# Substitutions in a minibinder against NusB

The starting design was a 78-residue minibinder aimed at the transcription antitermination protein NusB from the Parcubacteria group.

Target sequence: MSKILIKMSNRHLSRALTLQSLFMWDFNEEDASYLDFYIDYNLQKFGLKNCDREFIDYLTKSVVGNRVSLDEMINRYTKEWPVDRLTLVDRNILRMAIFEMFNSAEVPTKVALNEGVELAKEYGGSSSQKFVSGVLGTLYEEHFKNKASSDPLDNTQ

Starting binder: MNKELIEDLKEVVKEERKRGKKKKQWNLNFPKQEEEYTEEEILEIGKEVFGTDKVEIAEIQKSPFGDPLVKFLVDEEN

Structure prediction before any mutation:
Amino acid sequence: MSKILIKMSNRHLSRALTLQSLFMWDFNEEDASYLDFYIDYNLQKFGLKNCDREFIDYLTKSVVGNRVSLDEMINRYTKEWPVDRLTLVDRNILRMAIFEMFNSAEVPTKVALNEGVELAKEYGGSSSQKFVSGVLGTLYEEHFKNKASSDPLDNTQ
Amino acid sequence: MNKELIEDLKEVVKEERKRGKKKKQWNLNFPKQEEEYTEEEILEIGKEVFGTDKVEIAEIQKSPFGDPLVKFLVDEEN
């Protein structure tokens, strides 16, 4: 079986731990000084041997460090439902997926979108999968399908 | 029974207290168990962890992995 399938499974599990850590951060009033504790706690407690610690660290800290711009992007596509009215699960899935779609060179944009939808299916409420898919799908159509992928924010040095 | 849990939570509180600030609100993560915690069990664990009966539960949410996350209000003197 191809290493691509094994790699995607390991990364999906790592994204689940990232979501768990961001949920704890968000519930605990966004105090970034505890991020290492949340990550360590979740790795120790849930003990997934195939998890990529470096990926979890990177994605968790990147989302926290870019929260304001990620939330601005979410708000553009959820005008009547500001990010503060979303569930902790839904908004942190959107933050993770949007960050990867715009910033990960190693993860294809559609993979990042699909992984976010899968997290919503697994961990969200009954409406989460449809809601997350709609937001990410619209964002994909505007930023990636119309060949605007090289916008100044991503290409500026 | 839940002595390992209580010791883990006491360590979290001890590390936070090293920062020197007094807190009225404390946020603790409870590990998932095969049977769900009752609110009464969570409160009694909180009282043991903080060393006082003056503890209330302000909020509980279940994390994606099923752990209860609990906000406690703890009445500590300044």

The binder laid its strands against a mostly helical surface. Its loop residues P64 and F65 nestled around target Q20 and Y123, while its Q61 and L69 covered target F23 and F27. Nearby, binder Q25, N27 and K71 made polar contacts with the target loop containing N28 and E29.

All structures and binding changes described here were computed, not measured. Each candidate was built from the best design so far, called the reference, and compared with it. Residues belong to the binder unless assigned to the target.

## N27→D/K62→R/S63→A

N27 hydrogen-bonded to target N28, K62 grazed target F23, and S63 touched that ring while hydrogen-bonding to target Q20. With these substitutions introduced, the predicted verdict was severe impairment. No reliable pose emerged. Losing the serine hydroxyl may have mattered, but its effect was not isolated.

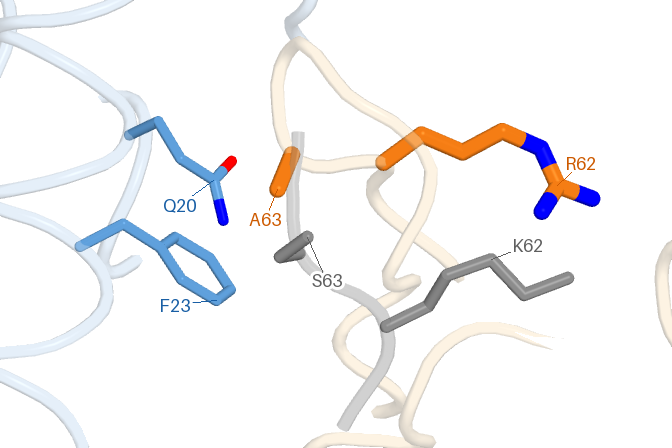
S63→A and K62→R near target Q20 and F23, with old side chains gray, new ones orange and target residues blue. Here and below, any dashes link polar atoms that lie close in one sampled model; a bond that most other predictions lack is treated as absent in the text.

## E16→D/P31→E/E59→Y

E16 hydrogen-bonded to target Y34, while P31 and E59 rested against target K45 and F27, respectively. Modeling suggested that this candidate loosened binding greatly, and its position was uncertain. Shorter reach, a freer loop or added bulk could each have contributed.

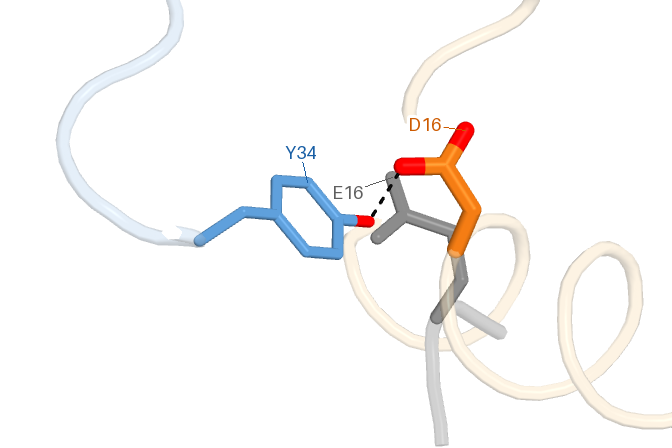
E16→D beside target Y34.

## K14→E/R19→K/K24→P

R19 hydrogen-bonded to target Y34, whereas K14 and K24 had no lasting target contact. The prediction was a probable improvement, and the candidate became the reference.

None of the new residues steadily touched NusB, and E16 stopped packing against target Y34. However, N27 gained a hydrogen bond to target E29, and D67 to target Y41. Proline may have stiffened its loop and helped seat the strands, but no single substitution could be credited.

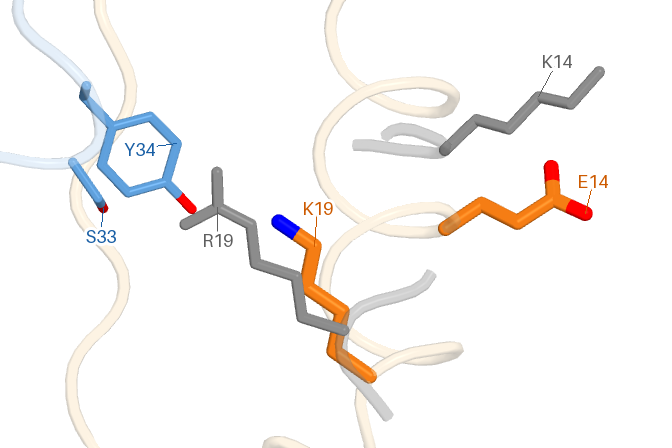
R19→K and K14→E, with target S33 and Y34.

## N27→S/S63→K/D67→E

N27, S63 and D67 hydrogen-bonded to target E29, Q20 and Y41, respectively. The expected effect was much weaker binding, with no dependable pose. Hydrogen bonds require precise spacing, which these changes in side-chain length may have upset.

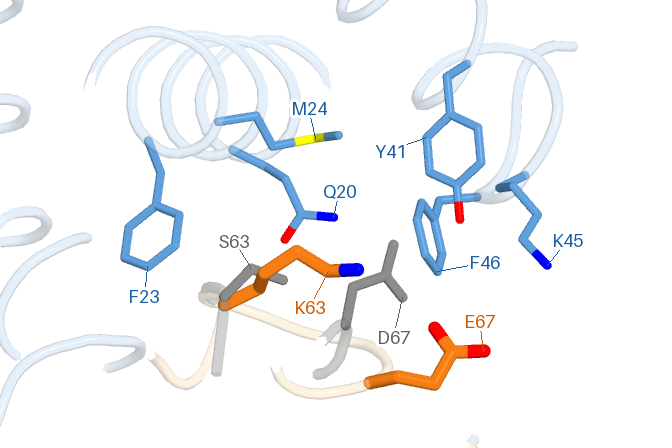
S63→K and D67→E among target Q20, F23, M24, Y41, K45 and F46.

## E16→R/K62→N/D67→Y

E16 and D67 hydrogen-bonded to target Y34 and Y41, respectively, and K62 brushed target F23. As far as predicted binding went, the combination was highly detrimental. The binder could not be placed with confidence. The larger arginine or tyrosine may have fitted poorly where an acid had been.

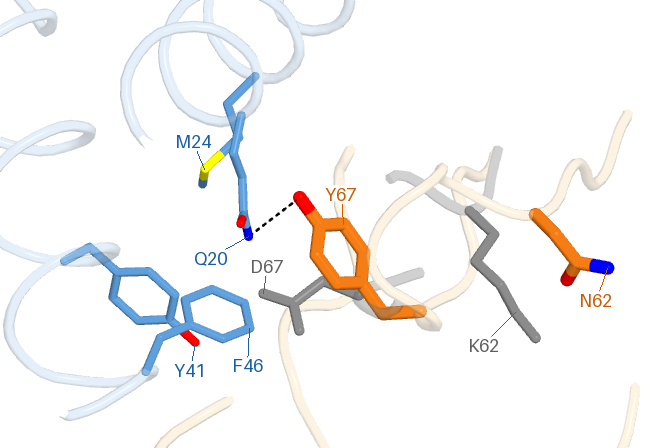
D67→Y and K62→N, with target Q20, M24, Y41 and F46.

## K21→A/Q61→H/V70→S

Q61 lay against target F23, F27 and L88, V70 skimmed target F27, and K21 made no steady contact. All told, this candidate was predicted to bind far more weakly, without a settled pose. Histidine may have fitted less well than flexible glutamine, or serine may have weakened a strand that valine favored.

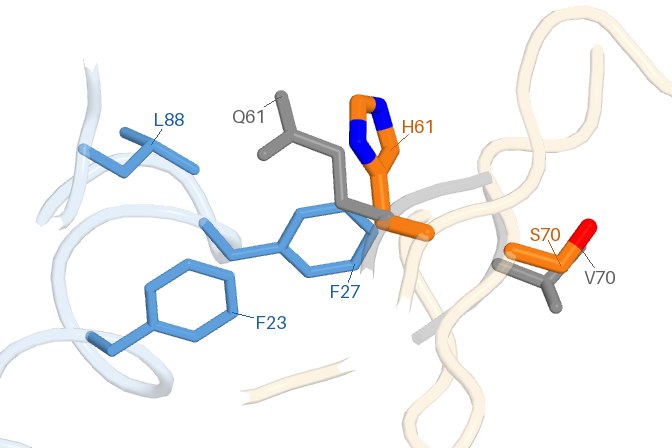
Q61→H and V70→S near target F23, F27 and L88.

## N29→S/E59→K/F65→Q

N29 lightly touched target M24, N28 and Y38, and E59 leaned on target F27. F65 packed among target A16, L17, Q20, F46 and Y123, its backbone hydrogen-bonding to that glutamine. Once these substitutions were made, the computed verdict was severe impairment, with no trustworthy pose. Removing the phenyl ring plausibly cost nonpolar packing, perhaps compounded by the other changes.

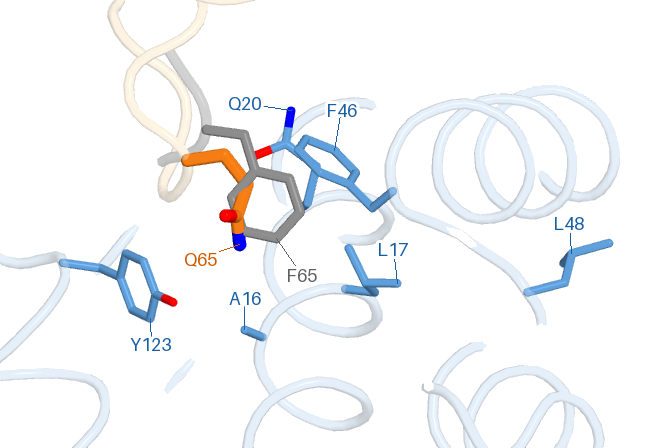
F65→Q among target A16, L17, Q20, F46, L48 and Y123.

## P64→V

P64 fitted against target L19, Q20, F23 and Y123. The model suggested that valine greatly loosened binding relative to the reference, and it yielded no reliable complex. Because valine is also nonpolar, this lone substitution implied that proline's shape or its restraint of the loop backbone mattered.

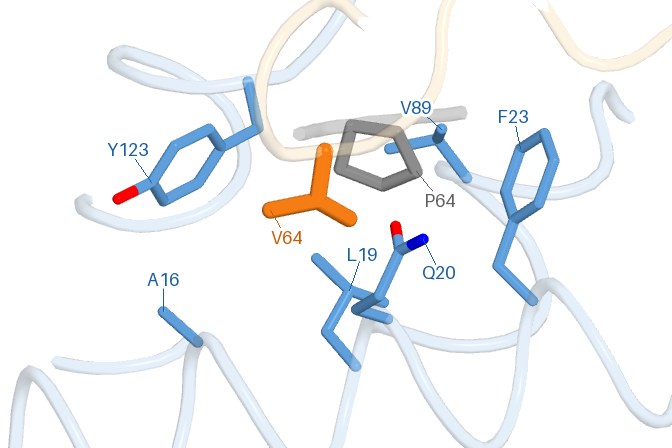
P64→V among target A16, L19, Q20, F23, V89 and Y123.

## F65→Y

F65 occupied the largely nonpolar site lined by target A16, L17, F46 and Y123. Tyrosine was computed to be a probable impairment, and a large one. No convincing pose remained. Tyrosine adds only a hydroxyl, so the site probably lacked either room or a hydrogen-bond partner for it.

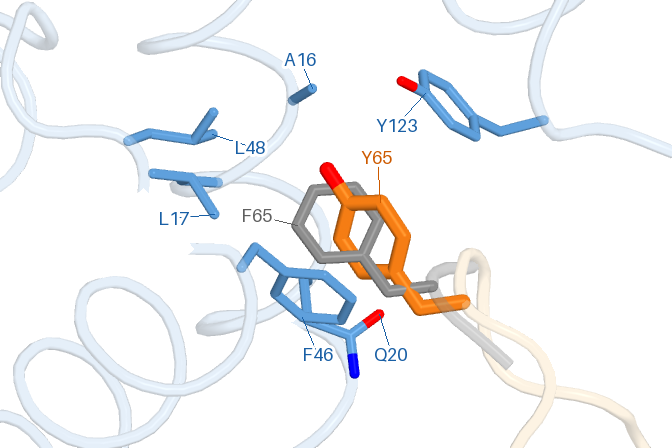
F65→Y among target A16, L17, Q20, F46, L48 and Y123.

## N27→D/N29→L/E59→L

N27 hydrogen-bonded to target E29, N29 grazed target M24, N28 and Y38, and E59 touched target F27. The likely effect, as modeled, was weaker binding.

D27 now lay against target F27 and N28, L29 against target M24 and Y41, and L59 against target F27. Target E29 lost its hydrogen bonds to binder positions 25 and 27 and its salt bridge to binder K71, while Q61 left target F23. The new aspartate may have repelled target E29, outweighing the added packing.

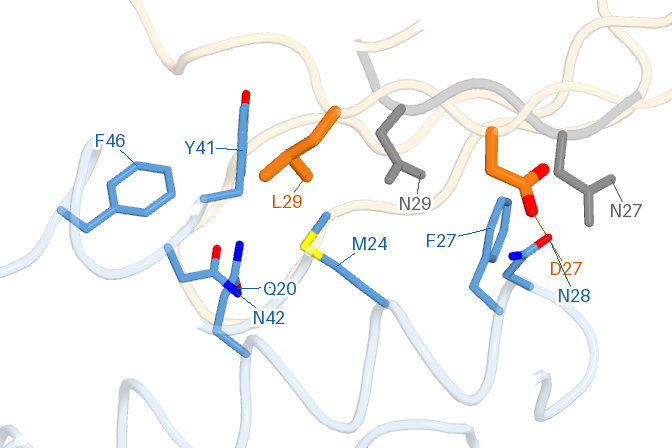
N29→L and N27→D, with target Q20, M24, F27, N28, Y41, N42 and F46.

## K19→M/S63→G/D67→M

S63 and D67 hydrogen-bonded to target Q20 and Y41, respectively, while K19 had no steady partner. For binding NusB, the set was predicted to be strongly detrimental, and the pose was unresolved. Glycine removed the hydroxyl and may have slackened the adjoining loop, although losing the aspartate could also have contributed.

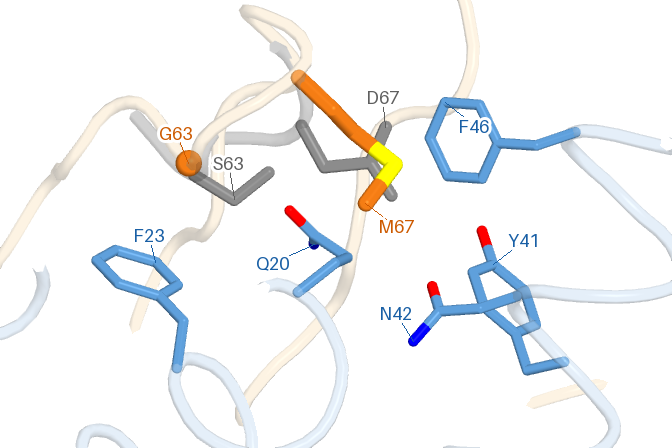
D67→M and S63→G near target Q20, F23, Y41, N42 and F46.

## K19→R/K62→V/D67→H

K19 made no lasting contact, K62 skimmed target F23, and D67 hydrogen-bonded to target Y41. Overall, this candidate was predicted to bind about as well as the reference, which was retained.

R19 packed against target Y34, V62 still only grazed target F23, and H67 rested on target F46. The aspartate's hydrogen bond therefore seemed replaceable, possibly because new packing compensated.

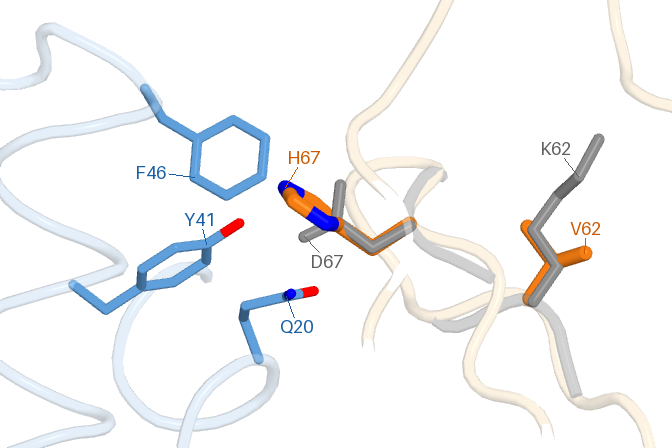
D67→H and K62→V, with target Q20, Y41 and F46.

## Q61→M/F65→Q/L69→W

Q61 contacted target F23, F27 and L88, L69 covered target F23, M24 and F27, and F65 filled its nonpolar site. With these substitutions in place, the predicted verdict was impairment.

M61 and W69 kept their predecessors' partners. Q65 retained the backbone hydrogen bond and touched target Q20 and F46, but lost target A16, L17 and Y123. Elsewhere, E59 left target F27 and D67 lost its hydrogen bond, while N27 reached target F27 and P64 reached target V89. Poorer packing at position 65 was a plausible cost, perhaps cushioned by the other substitutions.

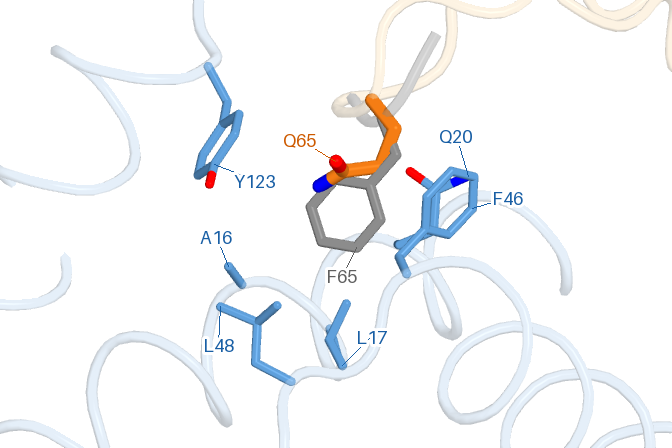
F65→Q, with target A16, L17, Q20, F46, L48 and Y123.

## N2→D/K32→Y/E44→A

K32 brushed target K45, and neither N2 nor E44 steadily touched NusB. The modeled complex suggested tighter binding, and this candidate became the reference.

Y32 still only brushed target K45, and D2 and A44 stayed out of contact, although E16 regained its packing against target Y34. Removing a positive charge near the target lysine may have helped, but the contacts did not clearly explain the gain.

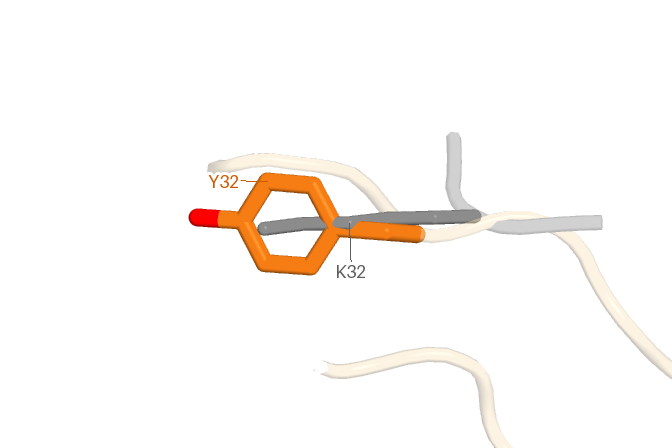
K32→Y, with no target residue close enough to be drawn.

## Q61→Y/P64→H/F65→I

Q61 lay across target F23, F27 and L88, while P64 and F65 packed around target Q20 and Y123. The calculation pointed to a probable severe impairment and gave no secure pose. Both loop positions had already been sensitive to single substitutions, so disrupted loop fit was a reasonable explanation.

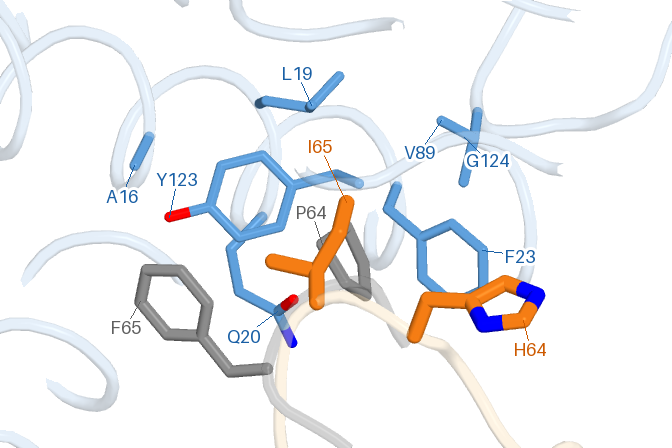
F65→I and P64→H among target A16, L19, Q20, F23, V89, Y123 and G124.

## E16→W

E16 packed against target Y34 and hydrogen-bonded to it. The expected effect of tryptophan was much weaker binding.

W16 preserved both interactions, and N29 gained packing against target M24. However, hydrogen bonds disappeared between N27 and target E29 and between K71 and the backbone of target F27. The bulky indole may have shifted the binder, keeping its local contacts at the expense of others.

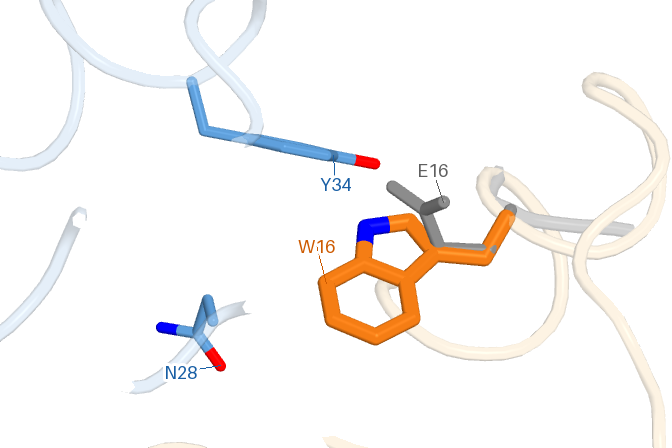
E16→W near target N28 and Y34, with the old binder laid onto the new pose.

## Y32→A/K62→E/F65→L

Y32 and K62 lightly touched target K45 and F23, respectively, while F65 packed into its site beside target A16 and L17. Where binding was concerned, the combination was predicted to be highly detrimental.

A32 lost contact, and E62 still grazed target F23. L65 kept the backbone hydrogen bond and touched target Q20, F46 and Y123, but no longer reached target A16 or L17. N27 also lost its bond to target E29. Leucine probably underfilled the site, although the accompanying substitutions may have deepened the loss.

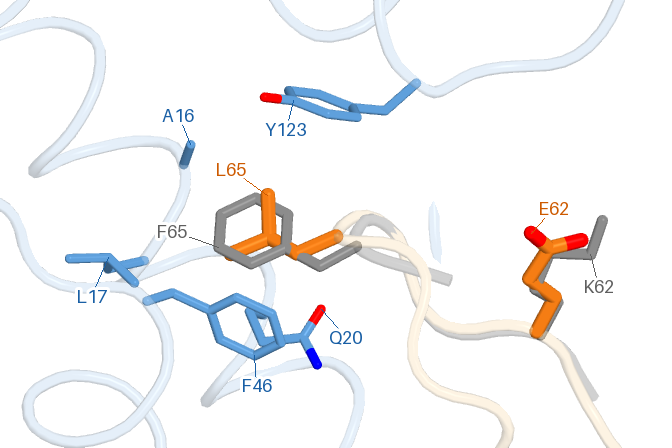
F65→L and K62→E, with target A16, L17, Q20, F46 and Y123.

## P68→I

P68 sat in the third strand without steady target contact. All told, the isoleucine candidate was predicted to bind more strongly, and it became the reference.

I68 made no steady contact either. N29 gained a hydrogen bond to target Y41, while E16 and N27 lost packing against target Y34 and N28, respectively. Isoleucine favors strands and supplies the backbone NH that proline lacks, so it may have improved the sheet supporting the interface.

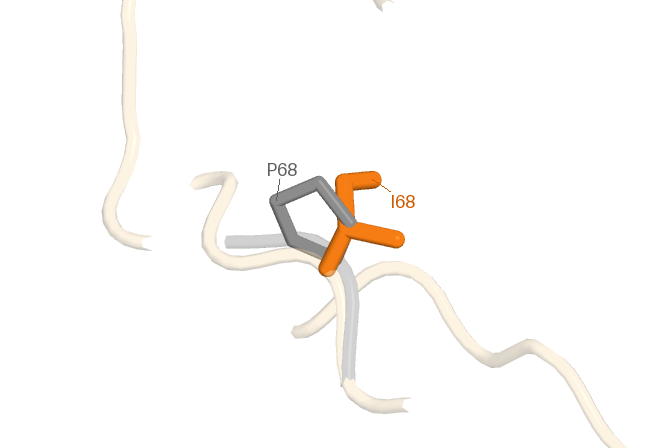
P68→I, with no target residue near enough to be shown.

## The resulting design

The best design carried N2→D/K14→E/R19→K/K24→P/K32→Y/E44→A/P68→I. It had a confidently modeled interface and was predicted to bind far better than the start. None of these substitutions supplied a principal contact, which suggested that the gains were indirect.

Final binder: MDKELIEDLKEVVEEERKKGKKKPQWNLNFPYQEEEYTEEEILAIGKEVFGTDKVEIAEIQKSPFGDILVKFLVDEEN

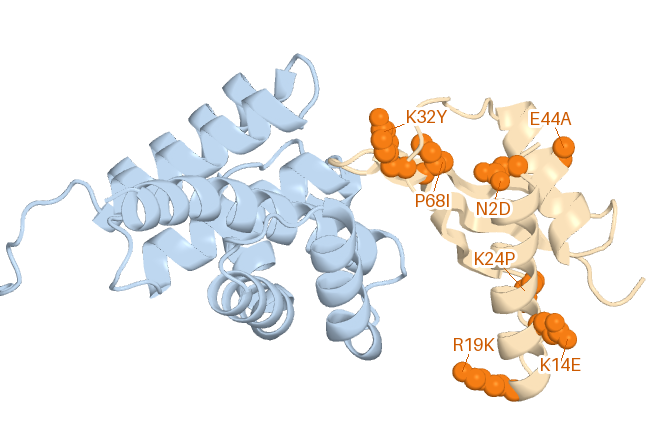
The final complex, with the target pale blue, the binder pale orange and side chains that differ from the start as orange spheres.

## What NusB asks of a binder

The predictions favored a loop with rigid P64 against target L19, Q20, F23 and Y123, and the unadorned aromatic ring of F65 reaching target A16, L17 and F46. They also favored a small hydroxyl-bearing residue, S63, beside target Q20. Every candidate altering these positions fared worse, although S63 was never changed alone.

Over target F23 and F27, the preferred design kept nonpolar L69 and the flexible side chains of E59, Q61 and K71. Around target N28 and E29, it kept the amides of Q25 and N27 and the positive charge of K71. Polar N29 and D67 hydrogen-bonded to target Y41, though histidine at position 67 was tolerated in one combination.

The predictions argued against reshaping the contact loop, against tryptophan at position 16 and, less certainly, against an acid at position 27. They favored preserving the main contacts while adjusting the supporting scaffold, most clearly with a strand-forming isoleucine at position 68.